# Nanobody design against ribosome-binding factor A from Candidatus Terrybacteria

Target sequence: MDRAKIKKKERLISLLAEIGGSFVRFEVDPNAMVTVTRTELSDDSRTVKFLVSIFPKNKEREILARLNKKNSVFKNYLKAKTRMKFLPSAFFDLDRSWEVELKIGSIKI

Starting nanobody, numbered sequentially along the chain: DVQLQASGGGSVQAGGSLRLSCVASQNISSATLVGWYRQVPGSQRERVALIAGDLTDYAGSVEGRFTISRDNAKNSIYLQMNNLKPEDSAVYYCRAFFDDDYWGQGTQVTVSS

Predicted starting complex, target first:
Amino acid sequence: MDRAKIKKKERLISLLAEIGGSFVRFEVDPNAMVTVTRTELSDDSRTVKFLVSIFPKNKEREILARLNKKNSVFKNYLKAKTRMKFLPSAFFDLDRSWEVELKIGSIKI
Amino acid sequence: DVQLQASGGGSVQAGGSLRLSCVASQNISSATLVGWYRQVPGSQRERVALIAGDLTDYAGSVEGRFTISRDNAKNSIYLQMNNLKPEDSAVYYCRAFFDDDYWGQGTQVTVSS
């Protein structure tokens, strides 16, 4: 839309990515590797989706369930770390683009 | 580097009360995530109480009996434990998250029946 609104949204996404990464470090056992690989903000900026990569693969379901149960903790963390007046709800999901790229790469070899 | 010093543990009869304190060596007002955890030998640490900004969150087993609070001016985190039960016996650890993760050394709570 408006270029000023696009730039503000991009700055918000960058901030949310930093906060999301810190939150994951707080909530997840250090024996698992969890990385926020992509952050998507809804058009109305009311929801933020954190796409994550999780290793080992057999911990994906457990870790996602844990992270998604803590939306209220995330929201209050965000409120306290920033001066944001509008706090999006967070959702964590697997980054599927990694799996698609692997399948394409295997075919092309 | 931040050091957390936990104190206030001890022995108490079931139904009694204790107040745990955790004092930081540096200003902890920027720690937006602070909590108390407990561990019985041979088990994983479990979170019993958390402050996340304005939110307080408790484990179901302690809700209504324990109260977490903080005093940023004193660089302190507290856990008021009321109506203590023998299953509350554990080493209690405070935690503060500043971008890095800081833990206290623990304080033993022993509740006798």

All structures and outcomes here come from computed predictions of the interface, and no affinity was measured.

## The F26 patch and the K70 edge

Trial 1 made binder mutations L50->E and F97->Q and scored far below the starting design. L50 in CDR2 had rested against target F26 and V73, and F97 in CDR3 against target S22, R25 and F26. The variant could not be placed reliably, perhaps because polar groups replaced hydrophobic cover around F26.

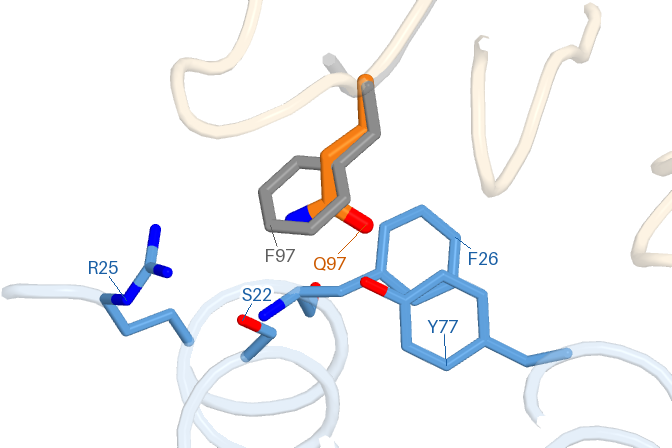
F97->Q near target S22, R25, F26 and Y77, with the variant laid onto the earlier pose (old side chain gray, new orange, target residues blue). In every panel, a dashed line is a polar contact in that particular model; the text goes by what most predictions agree on, which may be fewer bonds.

Trial 2, D57->E in CDR2, was predicted to strengthen binding and became the incumbent, the running best design. The aspartate had only grazed target K70, whereas glutamate lay against it and formed a salt bridge. The extra methylene probably brought the charge within easier reach of this loop lysine.

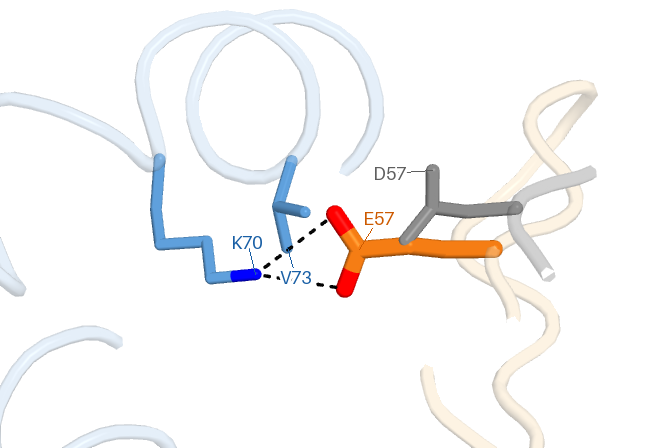
D57->E beside target K70 and V73.

Trial 3 paired L33->I with R95->K and ranked far worse. L33 in CDR1 had touched target F26 and Y77, while R95 in CDR3 lay against F26 and hydrogen-bonded to its backbone. No dependable pose emerged. Isoleucine branches closer to the backbone and lysine lacks arginine's flat guanidinium group, so either could have disturbed the fit.

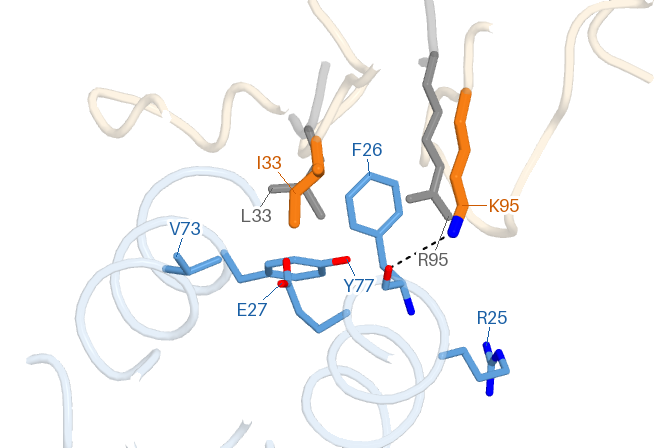
L33->I and R95->K with target R25, F26, E27, V73 and Y77.

In trial 4, L33->Y with E57->D gave a large predicted loss. The binder's placement again became uncertain. Tyrosine may have crowded target F26 and Y77, but the trial also undid the beneficial mutation opposite target K70.

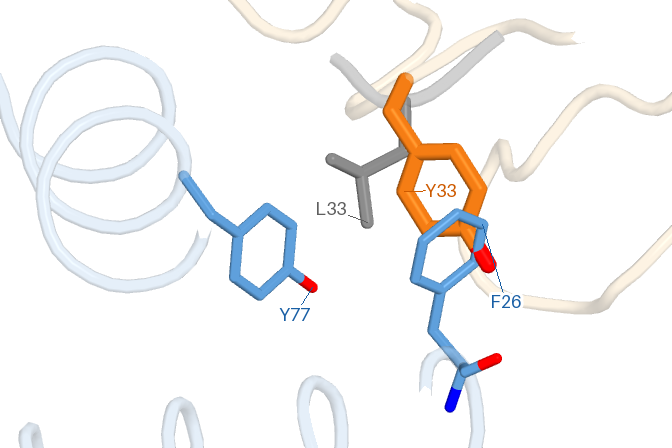
L33->Y near target F26 and Y77, with the variant laid onto the earlier pose.

## CDR2 along the S72–Y77 helix

Trial 5 tested L55->I alone, and it was predicted to be strongly deleterious. The leucine had covered target S72, V73 and N76, and its isomer yielded no trustworthy complex. With size and hydrophobicity essentially unchanged, branching at the beta carbon was the likely problem.

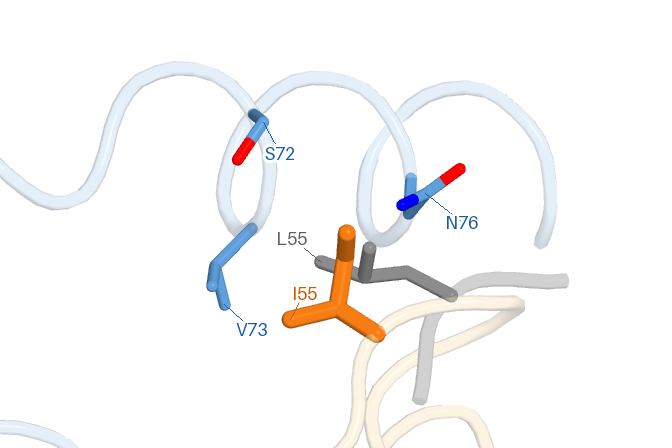
L55->I beside target S72, V73 and N76.

Trial 6 combined L55->Y and F97->H, scored above the incumbent and replaced it. Y55 covered the same target residues as leucine. H97 kept contact with target F26, left S22, and both touched and hydrogen-bonded to Y77, as a ring with polar nitrogens can. Elsewhere, the backbone of binder R45 gained a hydrogen bond to target N31, binder D54 lost its salt bridge to target K79, and binder D101 approached the like-charged target D29. Neither mutation could be credited separately.

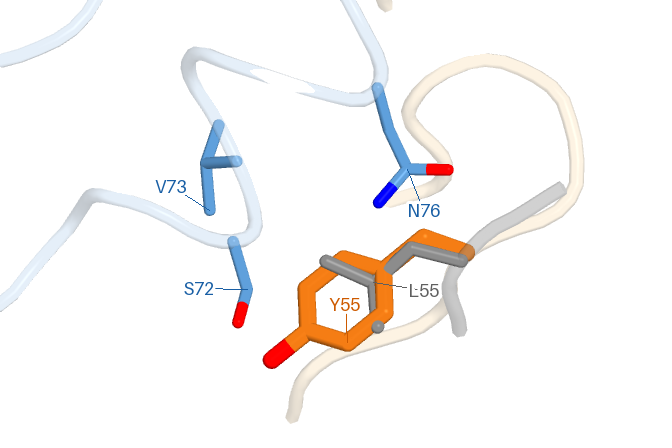
L55->Y against target S72, V73 and N76.

Trial 7, A52->I with D54->E, ranked worse. Binder A52 had hardly reached target V73 and N76, while isoleucine settled against N76 and Y77. Neither acid at position 54 engaged the target steadily. Binder T32 lost target A80, binder L50 lost target F26, and the R45 backbone bond disappeared, which may have outweighed the added packing.

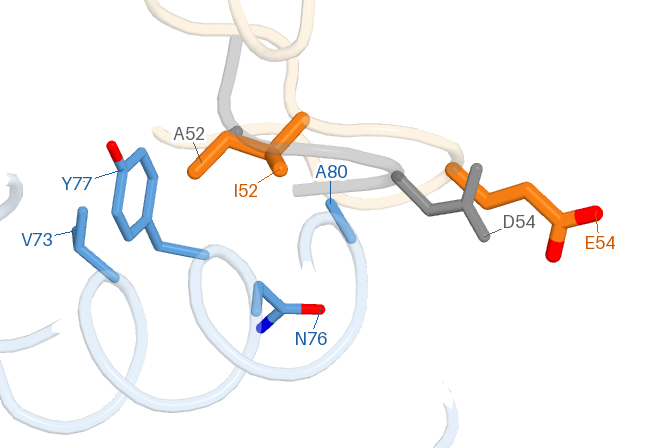
A52->I and D54->E near target V73, N76, Y77 and A80.

Trial 8 introduced Y55->G and D101->Y, for a large predicted loss. Y101 in CDR3 removed the like-charge pairing with target D29, lay against target S22, R25 and F26, and hydrogen-bonded to the S22 backbone. However, G55 only brushed target N76, and binder H97 lost F26. The new contacts apparently could not make up for these losses.

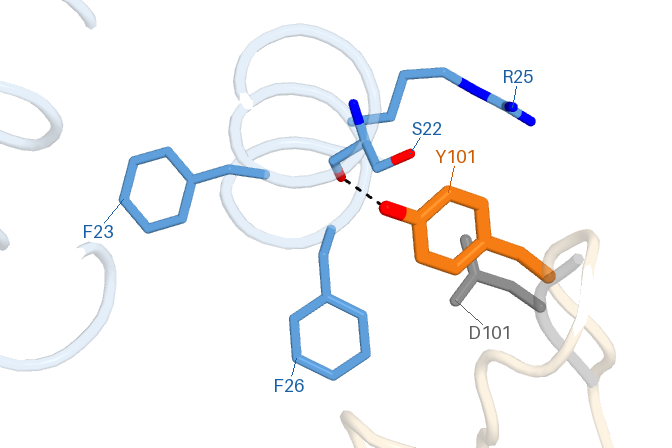
D101->Y with target S22, F23, R25 and F26.

With L33->S and Y55->F, trial 9 scored far below the incumbent. The binder adopted a different pose, in which S33 had no steady partner and F55 met target E40, L41, S42, T47 and K49. Losing hydrophobic contact with target F26 and Y77 may have helped release the original site.

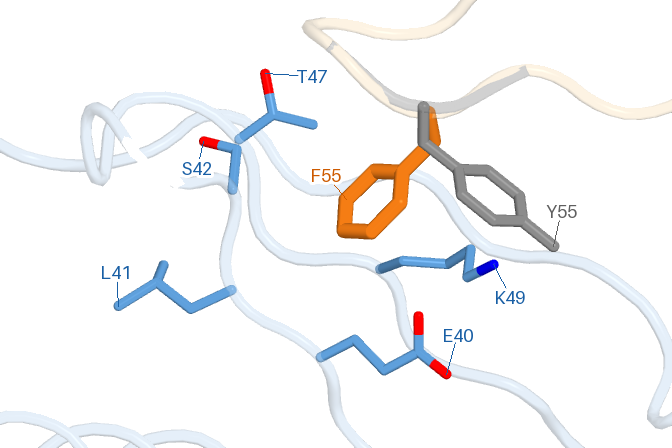
Y55->F near target E40, L41, S42, T47 and K49, with the old binder laid onto the new pose.

Trial 10, Y55->F with E57->D, was predicted to weaken binding greatly. F55 still covered target S72, V73 and N76, and D57 kept the salt bridge to target K70 while also touching V73. Binder Q44 and R45 shifted from target N31 to D29, binder Y37 hydrogen-bonded to the target F26 backbone, and binder T32 lost target A80. These contacts did not explain so large a drop.

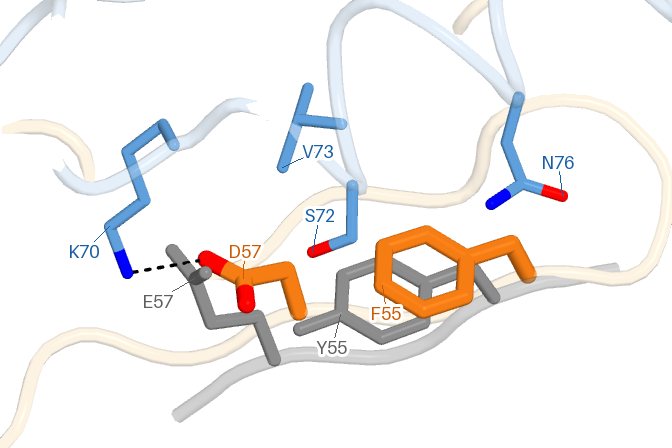
Y55->F and E57->D with target K70, S72, V73 and N76.

## The surface between F26 and Y77

Trial 11 brought together L33->A and A52->I, a predicted gain that made it the incumbent. A33 kept target F26 but gave up Y77, while I52 gained target N76 and Y77. Binder contacts with target A80 and N31 were lost. Since I52 had ranked worse alongside L33 and E54 in trial 7, shrinking position 33 may have made room for it, though neither mutation was tested alone.

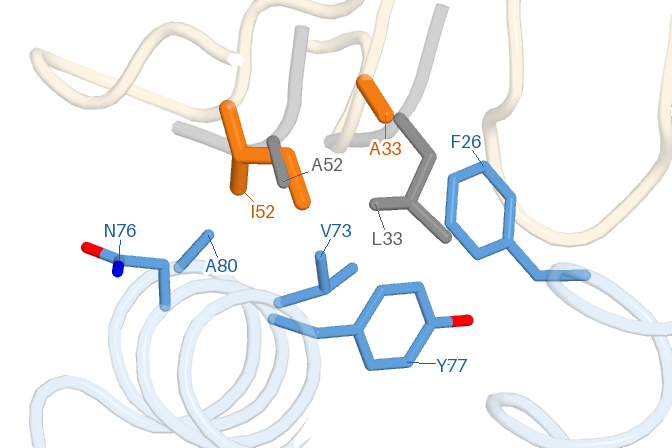
A52->I and L33->A among target F26, V73, N76, Y77 and A80.

Trial 12, L50->R, was predicted to be deleterious. Leucine had rested on target V73. Arginine instead touched target F26 and formed a salt bridge with target E27, but binder R47 lost its own bridge to E27, and Y55 lost target S72. The bridge had merely changed hands, and the new positive charge near target K70 probably added a cost.

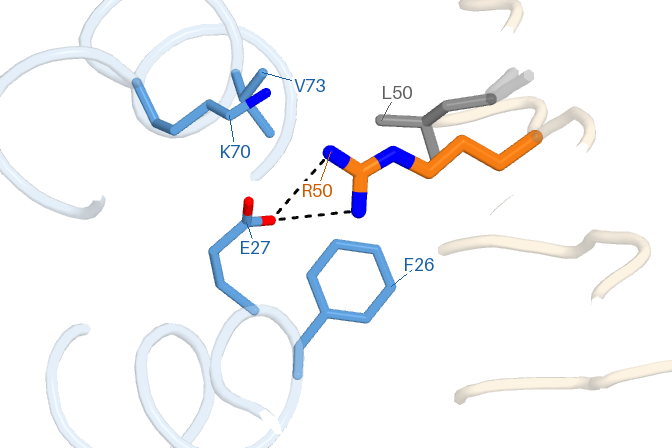
L50->R with target F26, E27, K70 and V73.

In trial 13, Y55->D and E57->Y ranked far worse. Both new side chains hydrogen-bonded to target N76, and Y57 touched V73. The bridge to target K70 was gone, as were Y55's broad cover of the helix and binder L50's contact with V73. The new hydrogen bonds seemed a poor exchange.

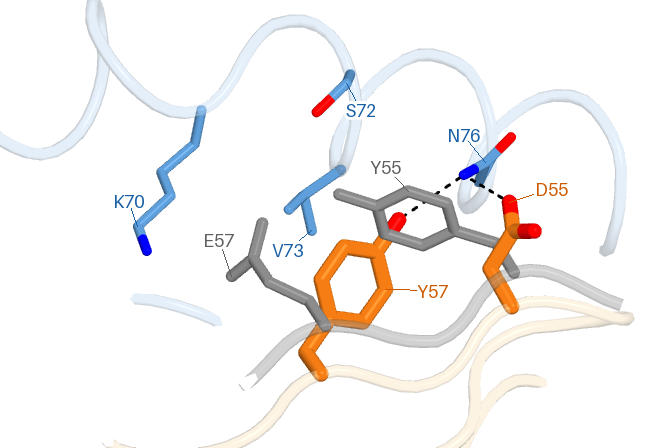
E57->Y and Y55->D near target K70, S72, V73 and N76.

Trial 14 made I52->V and H97->F and scored below the incumbent. V52 still met target N76 and Y77, and F97 still met target F26 and Y77, but phenylalanine could not keep the hydrogen bond to Y77. That missing bond, the smaller side chain at 52, or both may have been responsible.

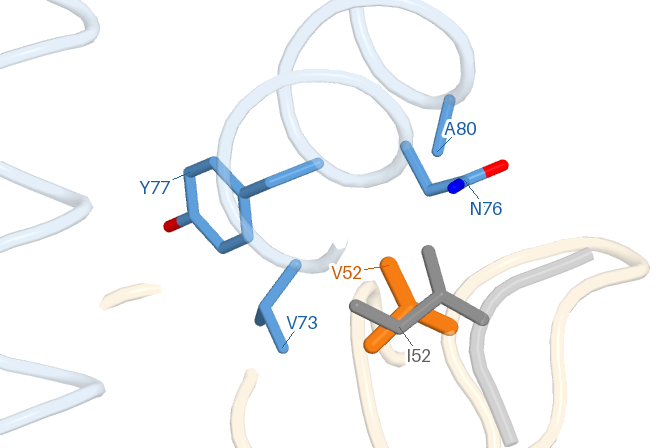
I52->V beside target V73, N76, Y77 and A80.

Trial 15, A33->P, produced a predicted loss. Proline touched target Y77 as well as F26, but neighboring binder T32 stopped packing against target Y77 and K81, forming a backbone hydrogen bond to K81 instead. The rigid ring may have reshaped CDR1 unfavorably.

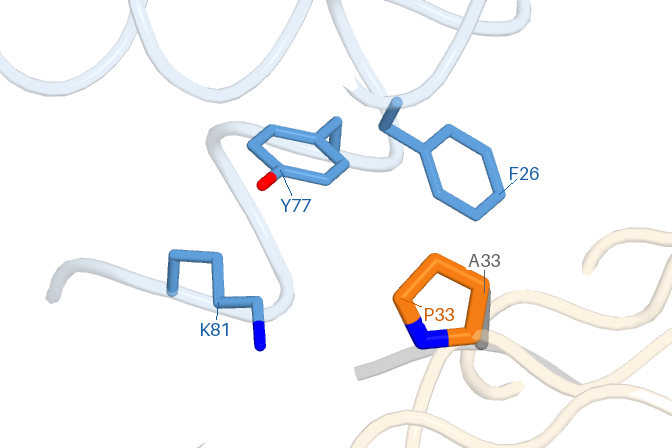
A33->P with target F26, Y77 and K81.

## The CDR2 and CDR3 faces

Trial 16 combined Y55->R with H97->E and was predicted to weaken binding severely. No reliable complex was modelled. Charged, flexible side chains had replaced the rings lying against target S72, V73 and N76 and against target F26 and Y77, and were probably costly to bury there.

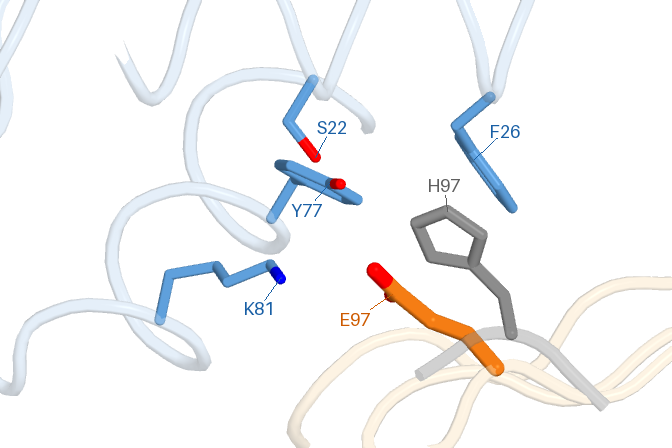
H97->E near target S22, F26, Y77 and K81, with the variant laid onto the earlier pose.

Trial 17, I52->P with H97->K, scored far below the incumbent. Its pose was also unresolved. Proline may have distorted CDR2 opposite target N76 and Y77, while lysine offered no ring to target F26 and Y77.

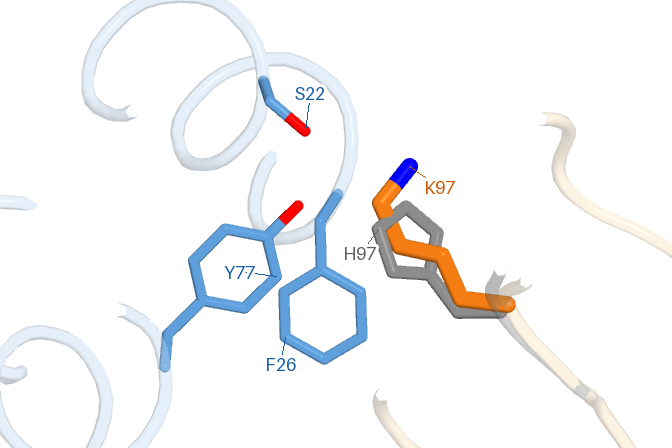
H97->K near target S22, F26 and Y77, with the variant laid onto the earlier pose.

Trial 18 tested Y55->T and ranked far worse. Threonine touched and hydrogen-bonded to target N76 but no longer covered S72 or V73, and binder L50 lost V73 too. As with isoleucine in trial 5, a beta-branched side chain seemed ill suited to this position.

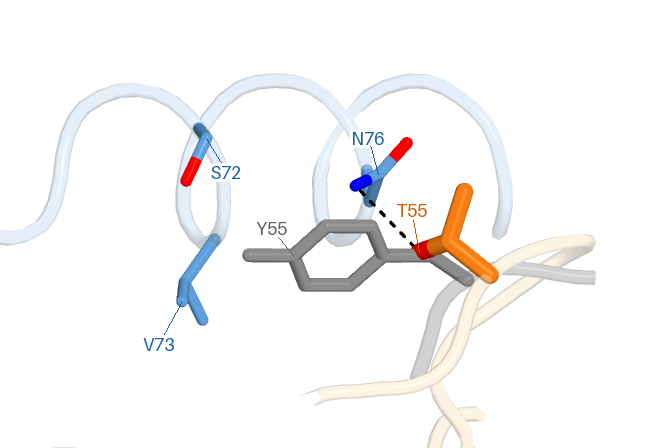
Y55->T beside target S72, V73 and N76.

## The final design and what the target wants

The best design came from trial 11 and carried L33->A, A52->I, L55->Y, D57->E and F97->H. It ranked far better than the start, with a confidently predicted interface.

Final sequence: DVQLQASGGGSVQAGGSLRLSCVASQNISSATAVGWYRQVPGSQRERVALIIGDYTEYAGSVEGRFTISRDNAKNSIYLQMNNLKPEDSAVYYCRAHFDDDYWGQGTQVTVSS

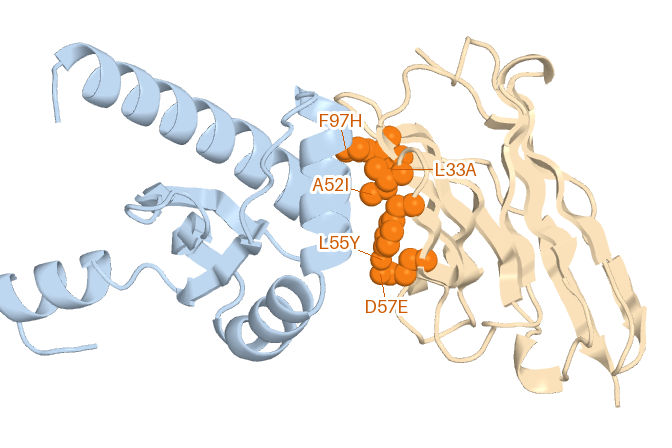
The final complex, with the target pale blue, the binder pale orange and side chains that differ from the start as orange spheres.

The predictions favored close packing over target F26, V73 and Y77. On the binder, this meant leucine at 50, a small alanine at 33 paired with isoleucine at 52, and tyrosine at 55 spanning target S72, V73 and N76. Position 97 appeared to want a ring, with histidine also offering a hydrogen bond to target Y77. Binder R95 held target F26 and its backbone, although its contribution was never isolated.

Around this core, the predictions favored glutamate over aspartate at 57, opposite target K70. The best design also kept salt bridges from binder R47 to target E27 and from binder D99 to target K81, with binder T32 against target Y77 and K81.

The clearest things to avoid, judging from single mutations, were beta-branched residues at 55, arginine at 50 and proline at 33. Paired mutations also argued against glycine or a charge at 55, and against flexible polar or charged side chains at 97. New hydrogen bonds or salt bridges did not pay off in the predictions when they displaced packing over the S72–N76 stretch of the target helix.